# Mutations at the interface of an antibody Fv with CIDEB

The target was the CIDE-N domain of the human lipid transferase CIDEB: PQRPFRVCDHKRTIRKGLTAATRQELLAKALETLLLNGVLTLVLEEDGTAVDSEDFFQLLEDDTCLMVLQSGQSWSP

Starting Fv, numbered sequentially along each chain: VH: EVQLVQSGAEVKKPGESLKISCKGSGYTFTHDLIGWVRQMPGKGLEWMGIIDLKNSKTRYSPSFQGQVTISADKSITTAYLQWSSLKASDTAMYYCARTDPSRRDFYWGQGTLVTVSS VL: DIVMTQTPLSSPVTLGQPASISCRSSQSVLNDDGNTRLSWLQQRPGQPPRLLIYDVSNRASGVPDRFSGSGAGTDFTLKISRVEAEDVGVYYCMQTLNLLITFGGGTKVEIK

Predicted starting complex, target first:
Amino acid sequence: PQRPFRVCDHKRTIRKGLTAATRQELLAKALETLLLNGVLTLVLEEDGTAVDSEDFFQLLEDDTCLMVLQSGQSWSP
Amino acid sequence: EVQLVQSGAEVKKPGESLKISCKGSGYTFTHDLIGWVRQMPGKGLEWMGIIDLKNSKTRYSPSFQGQVTISADKSITTAYLQWSSLKASDTAMYYCARTDPSRRDFYWGQGTLVTVSS
Amino acid sequence: DIVMTQTPLSSPVTLGQPASISCRSSQSVLNDDGNTRLSWLQQRPGQPPRLLIYDVSNRASGVPDRFSGSGAGTDFTLKISRVEAEDVGVYYCMQTLNLLITFGGGTKVEIK
Repeated sequence: PQRPFRVCDHKRTIRKGLTAATRQELLAKALETLLLNGVLTLVLEEDGTAVDSEDFFQLLEDDTCLMVLQSGQSWSP
Repeated sequence: EVQLVQSGAEVKKPGESLKISCKGSGYTFTHDLIGWVRQMPGKGLEWMGIIDLKNSKTRYSPSFQGQVTISADKSITTAYLQWSSLKASDTAMYYCARTDPSRRDFYWGQGTLVTVSS
Repeated sequence: DIVMTQTPLSSPVTLGQPASISCRSSQSVLNDDGNTRLSWLQQRPGQPPRLLIYDVSNRASGVPDRFSGSGAGTDFTLKISRVEAEDVGVYYCMQTLNLLITFGGGTKVEIK
């Protein structure tokens, strides 16, 4: 089922509410909605923890704050 | 240094309940995943399930779903494994294993021997 | 479930000689980040398991360089270049692609 998340870019200047059932769906929506390019990686906004598997994505609570990173970008506090 | 300390060995009779613990120390973590592993006498390792300490969500291996309860108290960095009614076949060594969402590093507890006999 | 099949069951080896352990997964364990989530554990007699290798070929901290891992696809190998007495124990492959973690059946390495 679709679940809500809050997604930002690496500088935290753009924030969007997105719903997704899977990690790949979330990344696809983030790419489109945040007007990004290329392959994205997903991290927790709070501490930069990688969300690199579907199983860990499914353990996240609804409305978890996530950050998407383009190639060469990194999480910073 | 990061350590997992498990509760002591247990000798129980069939039908009794039991709750064993796994406490992390040496650093405070709120994004830890704690798994439980069974090793029956002379046998290999069997993954039972895992809990995310931050939100207490669990994933059970199918053969253990409904057979045990995994829980946590993140305020003391402790995970628990619990049986409502032990069977003789539950006699085994039980390990906890700590990892993070990357699942690269694994830290293991010393084990808790559970003996269930009449 | 991802089934991990490990051979041989037992590997008696002369001290100082190499040992080789094989592991096959029933399906790919390649993660979206390009890393293959295959690890190796060592369990010495009477001790808990210890991580040796993660992501196919990366030695965990404190693991001697006589241990090496390799593999691709679904076929993986752990090698001990020169077996020492302290290497006696049971070795397990472990997939960590998902949270339904699974282990191989184990390989007992012993000195003959």

All structures and binding outcomes described here were computed, not measured.

## VH loop contacts and their neighbours

Step 1 made VH K57->L/S102->H. K57 had rested against target L59 and hydrogen-bonded to the L60 backbone, near the like-charged R3, while S102 had no consistent contact. Predicted binding was weaker, and the starting design remained the parent. The complex could not be modelled reliably, leaving the cause unclear.

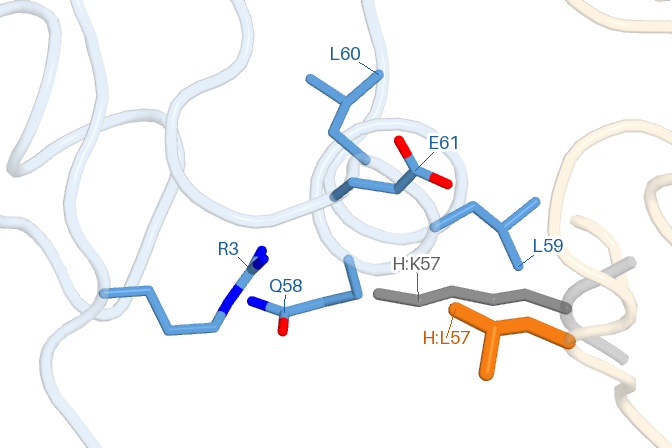
VH K57->L, with the old side chain in gray, the new one in orange, and target R3, L59, L60 and E61 in blue. Dashes in these pictures mark polar contacts in a single prediction; the discussion ignores those that don't recur across predictions.

Step 2 introduced VH K54->R/R103->E. K54 had formed a salt bridge with target E46, and R103 had paired with target D52 and hydrogen-bonded to S53. Predicted affinity decreased sharply, and both mutations were dropped. No dependable pose emerged. Glutamate may have been repelled by target D52, but its effect could not be separated from that of R54.

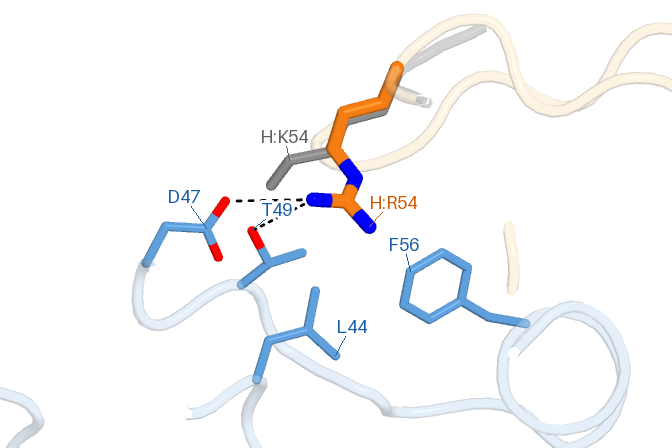
VH K54->R with target L44, D47, T49 and F56, the old binder overlaid on the new pose.

In step 3, VH D32->Q/S102->R replaced two residues that lacked steady contact with the target. Predicted binding was stronger, and this design became the parent. Neither new side chain gained a stable partner, and VH K57 lost its backbone hydrogen bond, so the contacts did not explain the gain. A more positive binder may have suited this acidic site.

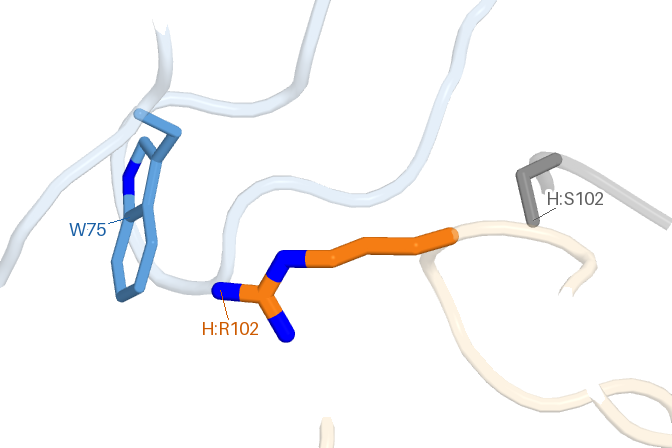
VH S102->R with target W75, the old binder overlaid on the new pose.

## CDR-H3, CDR-H2 and the VL loops

Step 4 combined VH R103->G/VL N98->T. R103 had paired with target D52, and N98 had lain against target D55. Predicted affinity was essentially unchanged, and the parent was retained. G103 made no lasting contact and T98 only grazed D55. However, VH K57 regained its hydrogen bond, and VL N31 and D32 settled against target D52 and R23, respectively, possibly offsetting the losses.

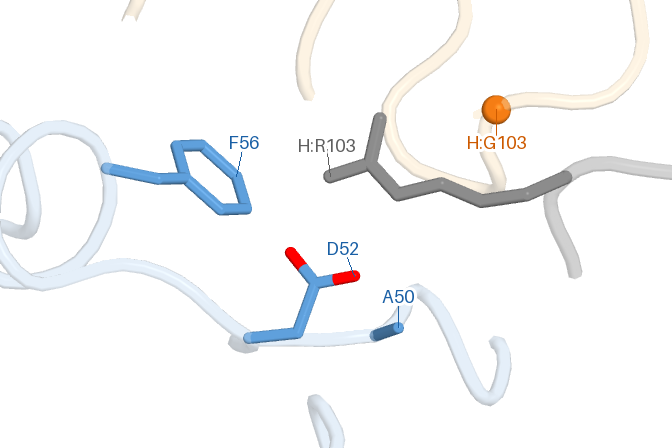
VH R103->G with target A50, D52 and F56.

Step 5 tested VH N55->R/R102->W. N55 had hydrogen-bonded to the backbone of target L59 and touched E61, whereas R102 had no regular partner. Predicted binding was much weaker, and the pair was discarded. The binder's placement was uncertain. Losing a short polar side chain suited to backbone bonding may have mattered, as may the bulk of tryptophan.

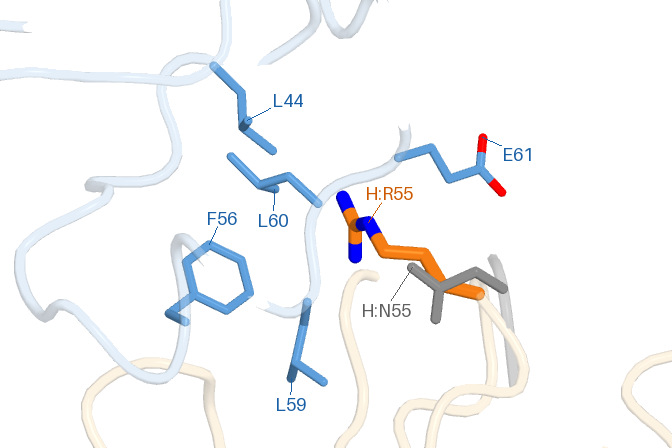
VH N55->R with target F56, L59, L60 and E61.

Step 6 made VH K54->Y/R103->G. In this parent, K54 only brushed target E61, and R103 formed a salt bridge with target D52. Predicted affinity decreased, so the parent stood. Y54 hydrogen-bonded to target E46, G103 had no stable contact, and VH F29, T30 and D52 gained packing. Since G103 had been tolerated in step 4, the likelier cost was removing lysine's positive charge near an acidic surface.

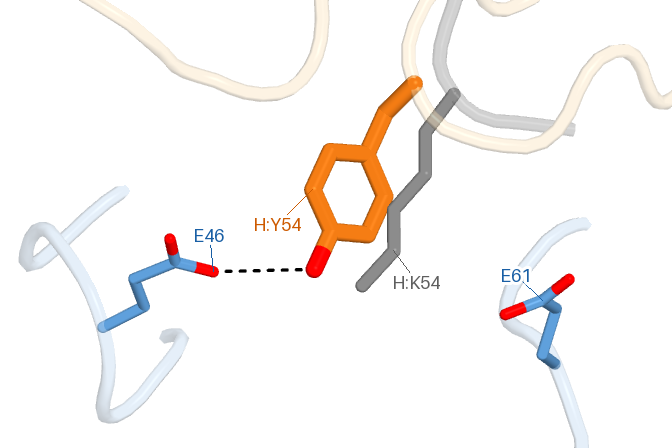
VH K54->Y with target E46 and E61.

## CDR-H2 and CDR-L1

Step 7 introduced VH D52->Y/VL L30->V. The aspartate had scarcely reached target F56, and the leucine had no consistent contact. Predicted affinity increased, and both mutations were carried forward. Y52 packed against target F56 and L59, while V30 remained unengaged. VH H31 shifted from target F56 to D47 and T49, and VH K57 recovered its backbone bond. Replacing a charge with an aromatic ring beside hydrophobic residues plausibly helped, although neither mutation was tested alone.

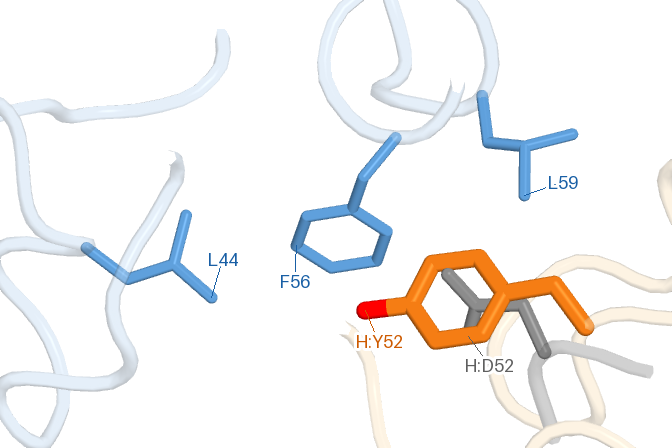
VH D52->Y with target L44, F56 and L59.

In step 8, VH Y52->L/VL N31->H replaced that ring on target F56 and L59, along with an asparagine bonded to the target D52 backbone. The result was weaker predicted binding, and neither mutation was kept. Both new residues preserved those contacts, but VH H31, N55 and R102 lost packing against target T49, E61 and A50, respectively. The altered side-chain shapes may have disturbed the fit of the surrounding loops.

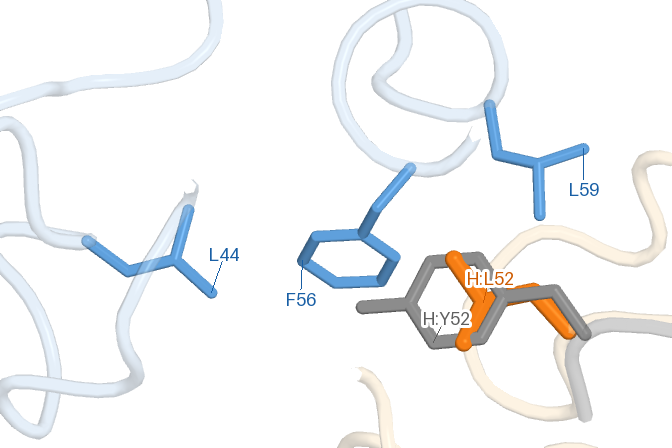
VH Y52->L with target L44, F56 and L59.

## Contacts around target D47, D55 and F56

Step 9 combined VH H31->E/VL L99->N. H31 had touched target L44 and T49 and hydrogen-bonded to D47. L99 had packed against target D55 and L59, with its backbone bonded to D55. Predicted affinity decreased greatly, leaving the parent in place. E31 sat near the like charges of target E46 and D47, while N99 added a hydrogen bond to D55 but lost L59. Charge repulsion and lost hydrophobic packing were both plausible causes.

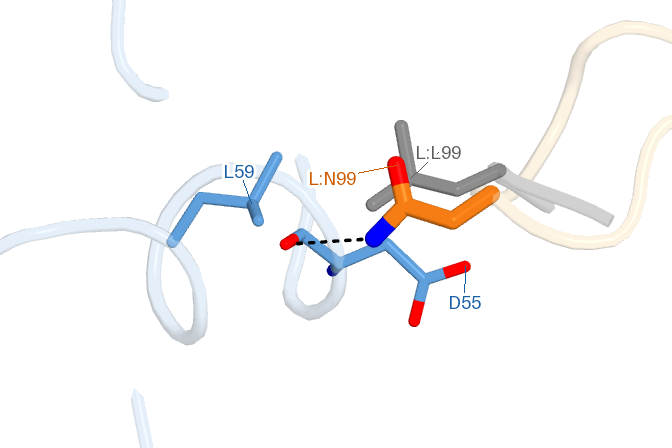
VL L99->N with target D55 and L59.

Step 10 tested VH K57->V/P101->Y. K57 had contacted target L59 and the L60 backbone, and P101 had rested on target T49 and F56. Predicted binding was weaker, and the variant was set aside. Y101 kept proline's partners, but V57 only skimmed target L59 and E61. Valine, like leucine in step 1, may have lacked lysine's reach and charge, and removing proline may have loosened CDR-H3.

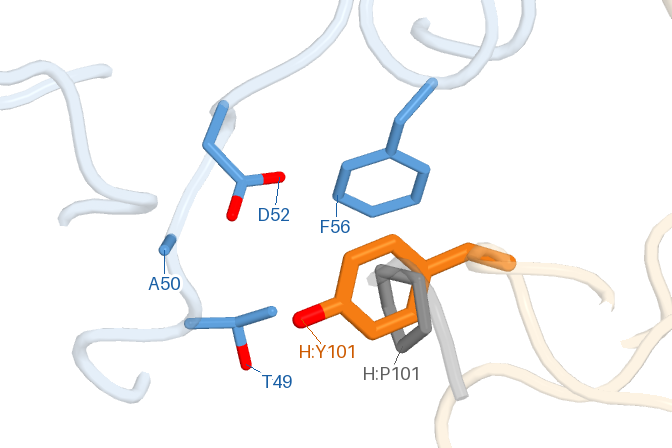
VH P101->Y with target T49, A50, D52 and F56.

Step 11 made VH H31->R/VL D32->Y. H31 had contacted target L44, D47 and T49, and VL D32 had formed a salt bridge with target R23. Predicted binding stayed about level, and the parent was kept. R31 paired with D47 and hydrogen-bonded to T49, while Y32 bonded to target R23 and the D52 backbone. These gains were perhaps balanced by losses, including VH Y52 packing against target L59 and hydrogen bonds from VH K57 and R103.

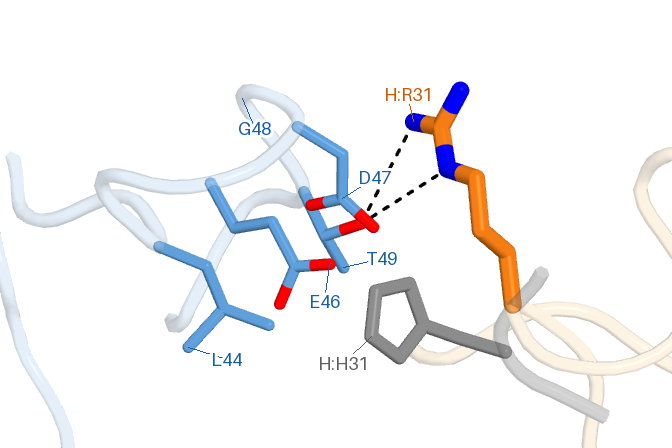
VH H31->R with target L44, E46, D47 and T49.

## CDR-H2 beside target E46 and E61

Step 12 introduced VH K54->H/N55->R. K54 had paired with target E46, while N55 had bonded to the target L59 backbone and touched E61. A large decrease in predicted affinity followed, and both mutations were dropped. H54 hardly reached E46. R55 formed a salt bridge with E61 but lacked the backbone bond, and VH K57 lost its contacts with target L59 and L60. Together with step 5, this suggested that arginine fitted poorly at VH 55 despite its complementary charge, though it was never tested alone.

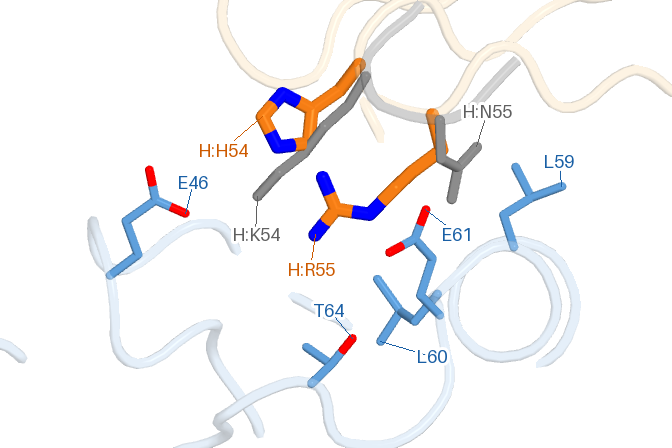
VH K54->H/N55->R with target E46, L59, L60 and E61.

In step 13, VH K54->G/VL N98->T replaced the lysine paired with target E46 and an asparagine in marginal contact with target D55. Predicted binding was slightly weaker, so the parent remained. G54 had no steady partner, and T98 stayed at the edge of D55. VH H31 moved its hydrogen bond from target D47 to E46, which may have partly made up for the missing salt bridge.

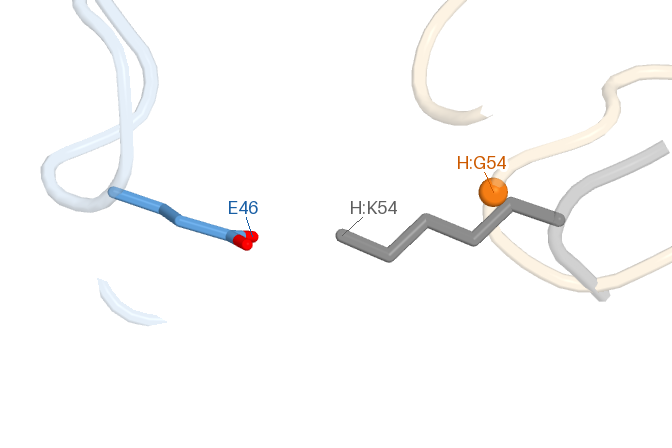
VH K54->G with target E46.

## CDR-H1, CDR-H3 and CDR-L1

Step 14 tested VH F29->R/D105->F, at two positions without consistent target contact. Predicted affinity increased slightly, making this design the parent. R29 formed a salt bridge with target D47, while F105 found no stable partner. VH H31 switched its hydrogen bond from D47 to E46 and lost contact with T49. The new ion pair and a more positive net charge may both have helped.

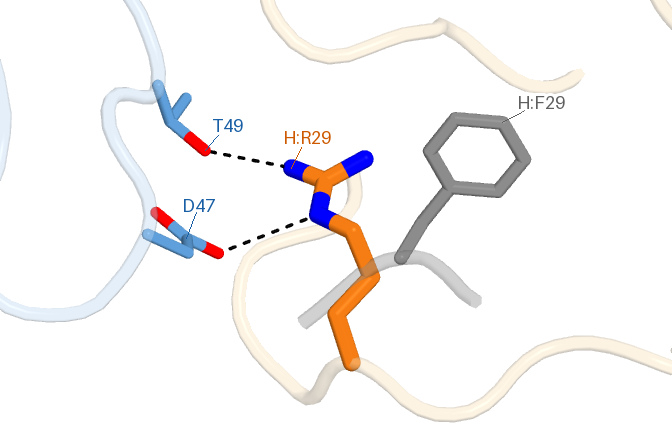
VH F29->R with target D47 and T49, the old binder overlaid on the new pose.

Step 15 combined VH R103->Y/VL D33->Q. R103 had paired with target D52, and D33 had paired with target R23 and lain against T41. Predicted binding was weaker, and neither mutation was retained. Y103 made no persistent contact, while Q33 hydrogen-bonded to target T41 and the L40 backbone. VH R102 gained backbone contacts at target D47 and G48, but VH P101 lost its backbone bond to A50. The new hydrogen bonds apparently did not compensate for this loss and the missing salt bridges.

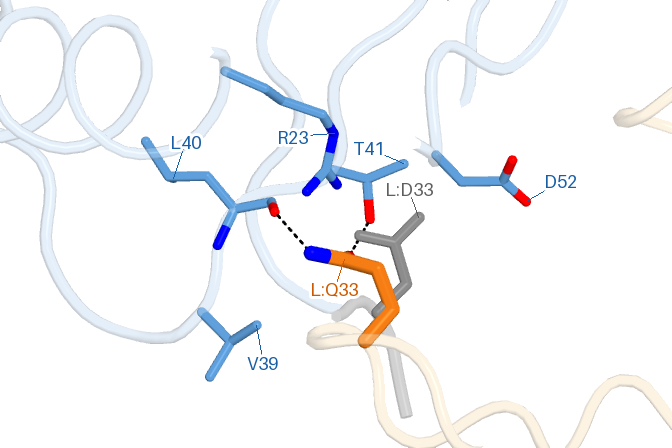
VL D33->Q with target R23, L40, T41 and D52.

## The whole interface

The best design came from step 14 and carried VH F29->R/D32->Q/D52->Y/S102->R/D105->F and VL L30->V. Its predicted binding was much stronger than that of the starting Fv, and its interface was modelled with moderate confidence.

Its sequence was: VH: EVQLVQSGAEVKKPGESLKISCKGSGYTRTHQLIGWVRQMPGKGLEWMGIIYLKNSKTRYSPSFQGQVTISADKSITTAYLQWSSLKASDTAMYYCARTDPRRRFFYWGQGTLVTVSS VL: DIVMTQTPLSSPVTLGQPASISCRSSQSVVNDDGNTRLSWLQQRPGQPPRLLIYDVSNRASGVPDRFSGSGAGTDFTLKISRVEAEDVGVYYCMQTLNLLITFGGGTKVEIK

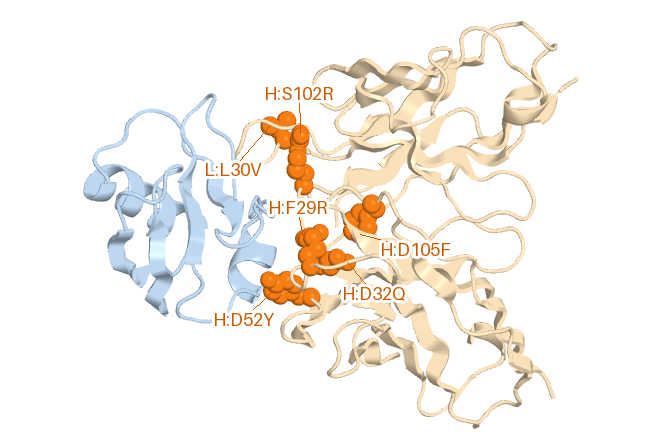
The final complex, with the target in pale blue, the binder in pale orange and side chains that differ from the start as orange spheres.

The predictions favored a binder that covered the hydrophobic patch at target F56, L59 and L60, here with an aromatic VH Y52 supported by VH L33 and VL L99. At its border, they favored a short hydrogen-bonding asparagine at VH 55 and a long lysine at VH 57, with VH P101 bonding backbone to backbone with target A50.

Around this patch, they favored complementary charge. Basic or hydrogen-bonding residues at VH 29 and 31 suited target E46 and D47, and VH K54 appeared worth keeping, although its salt bridge was not seen in the final model. VH R103 and VL R37 met target D52, with R103 dispensable in one variant. Target R23 was instead matched by acidic VL D32 and D33.

The predictions disfavored designs with glutamate at VH 31 or 103, arginine at VH 55, a shorter hydrophobic residue at VH 57, or a polar asparagine at VL 99. Because every step changed two residues, these preferences at individual positions remain inferences.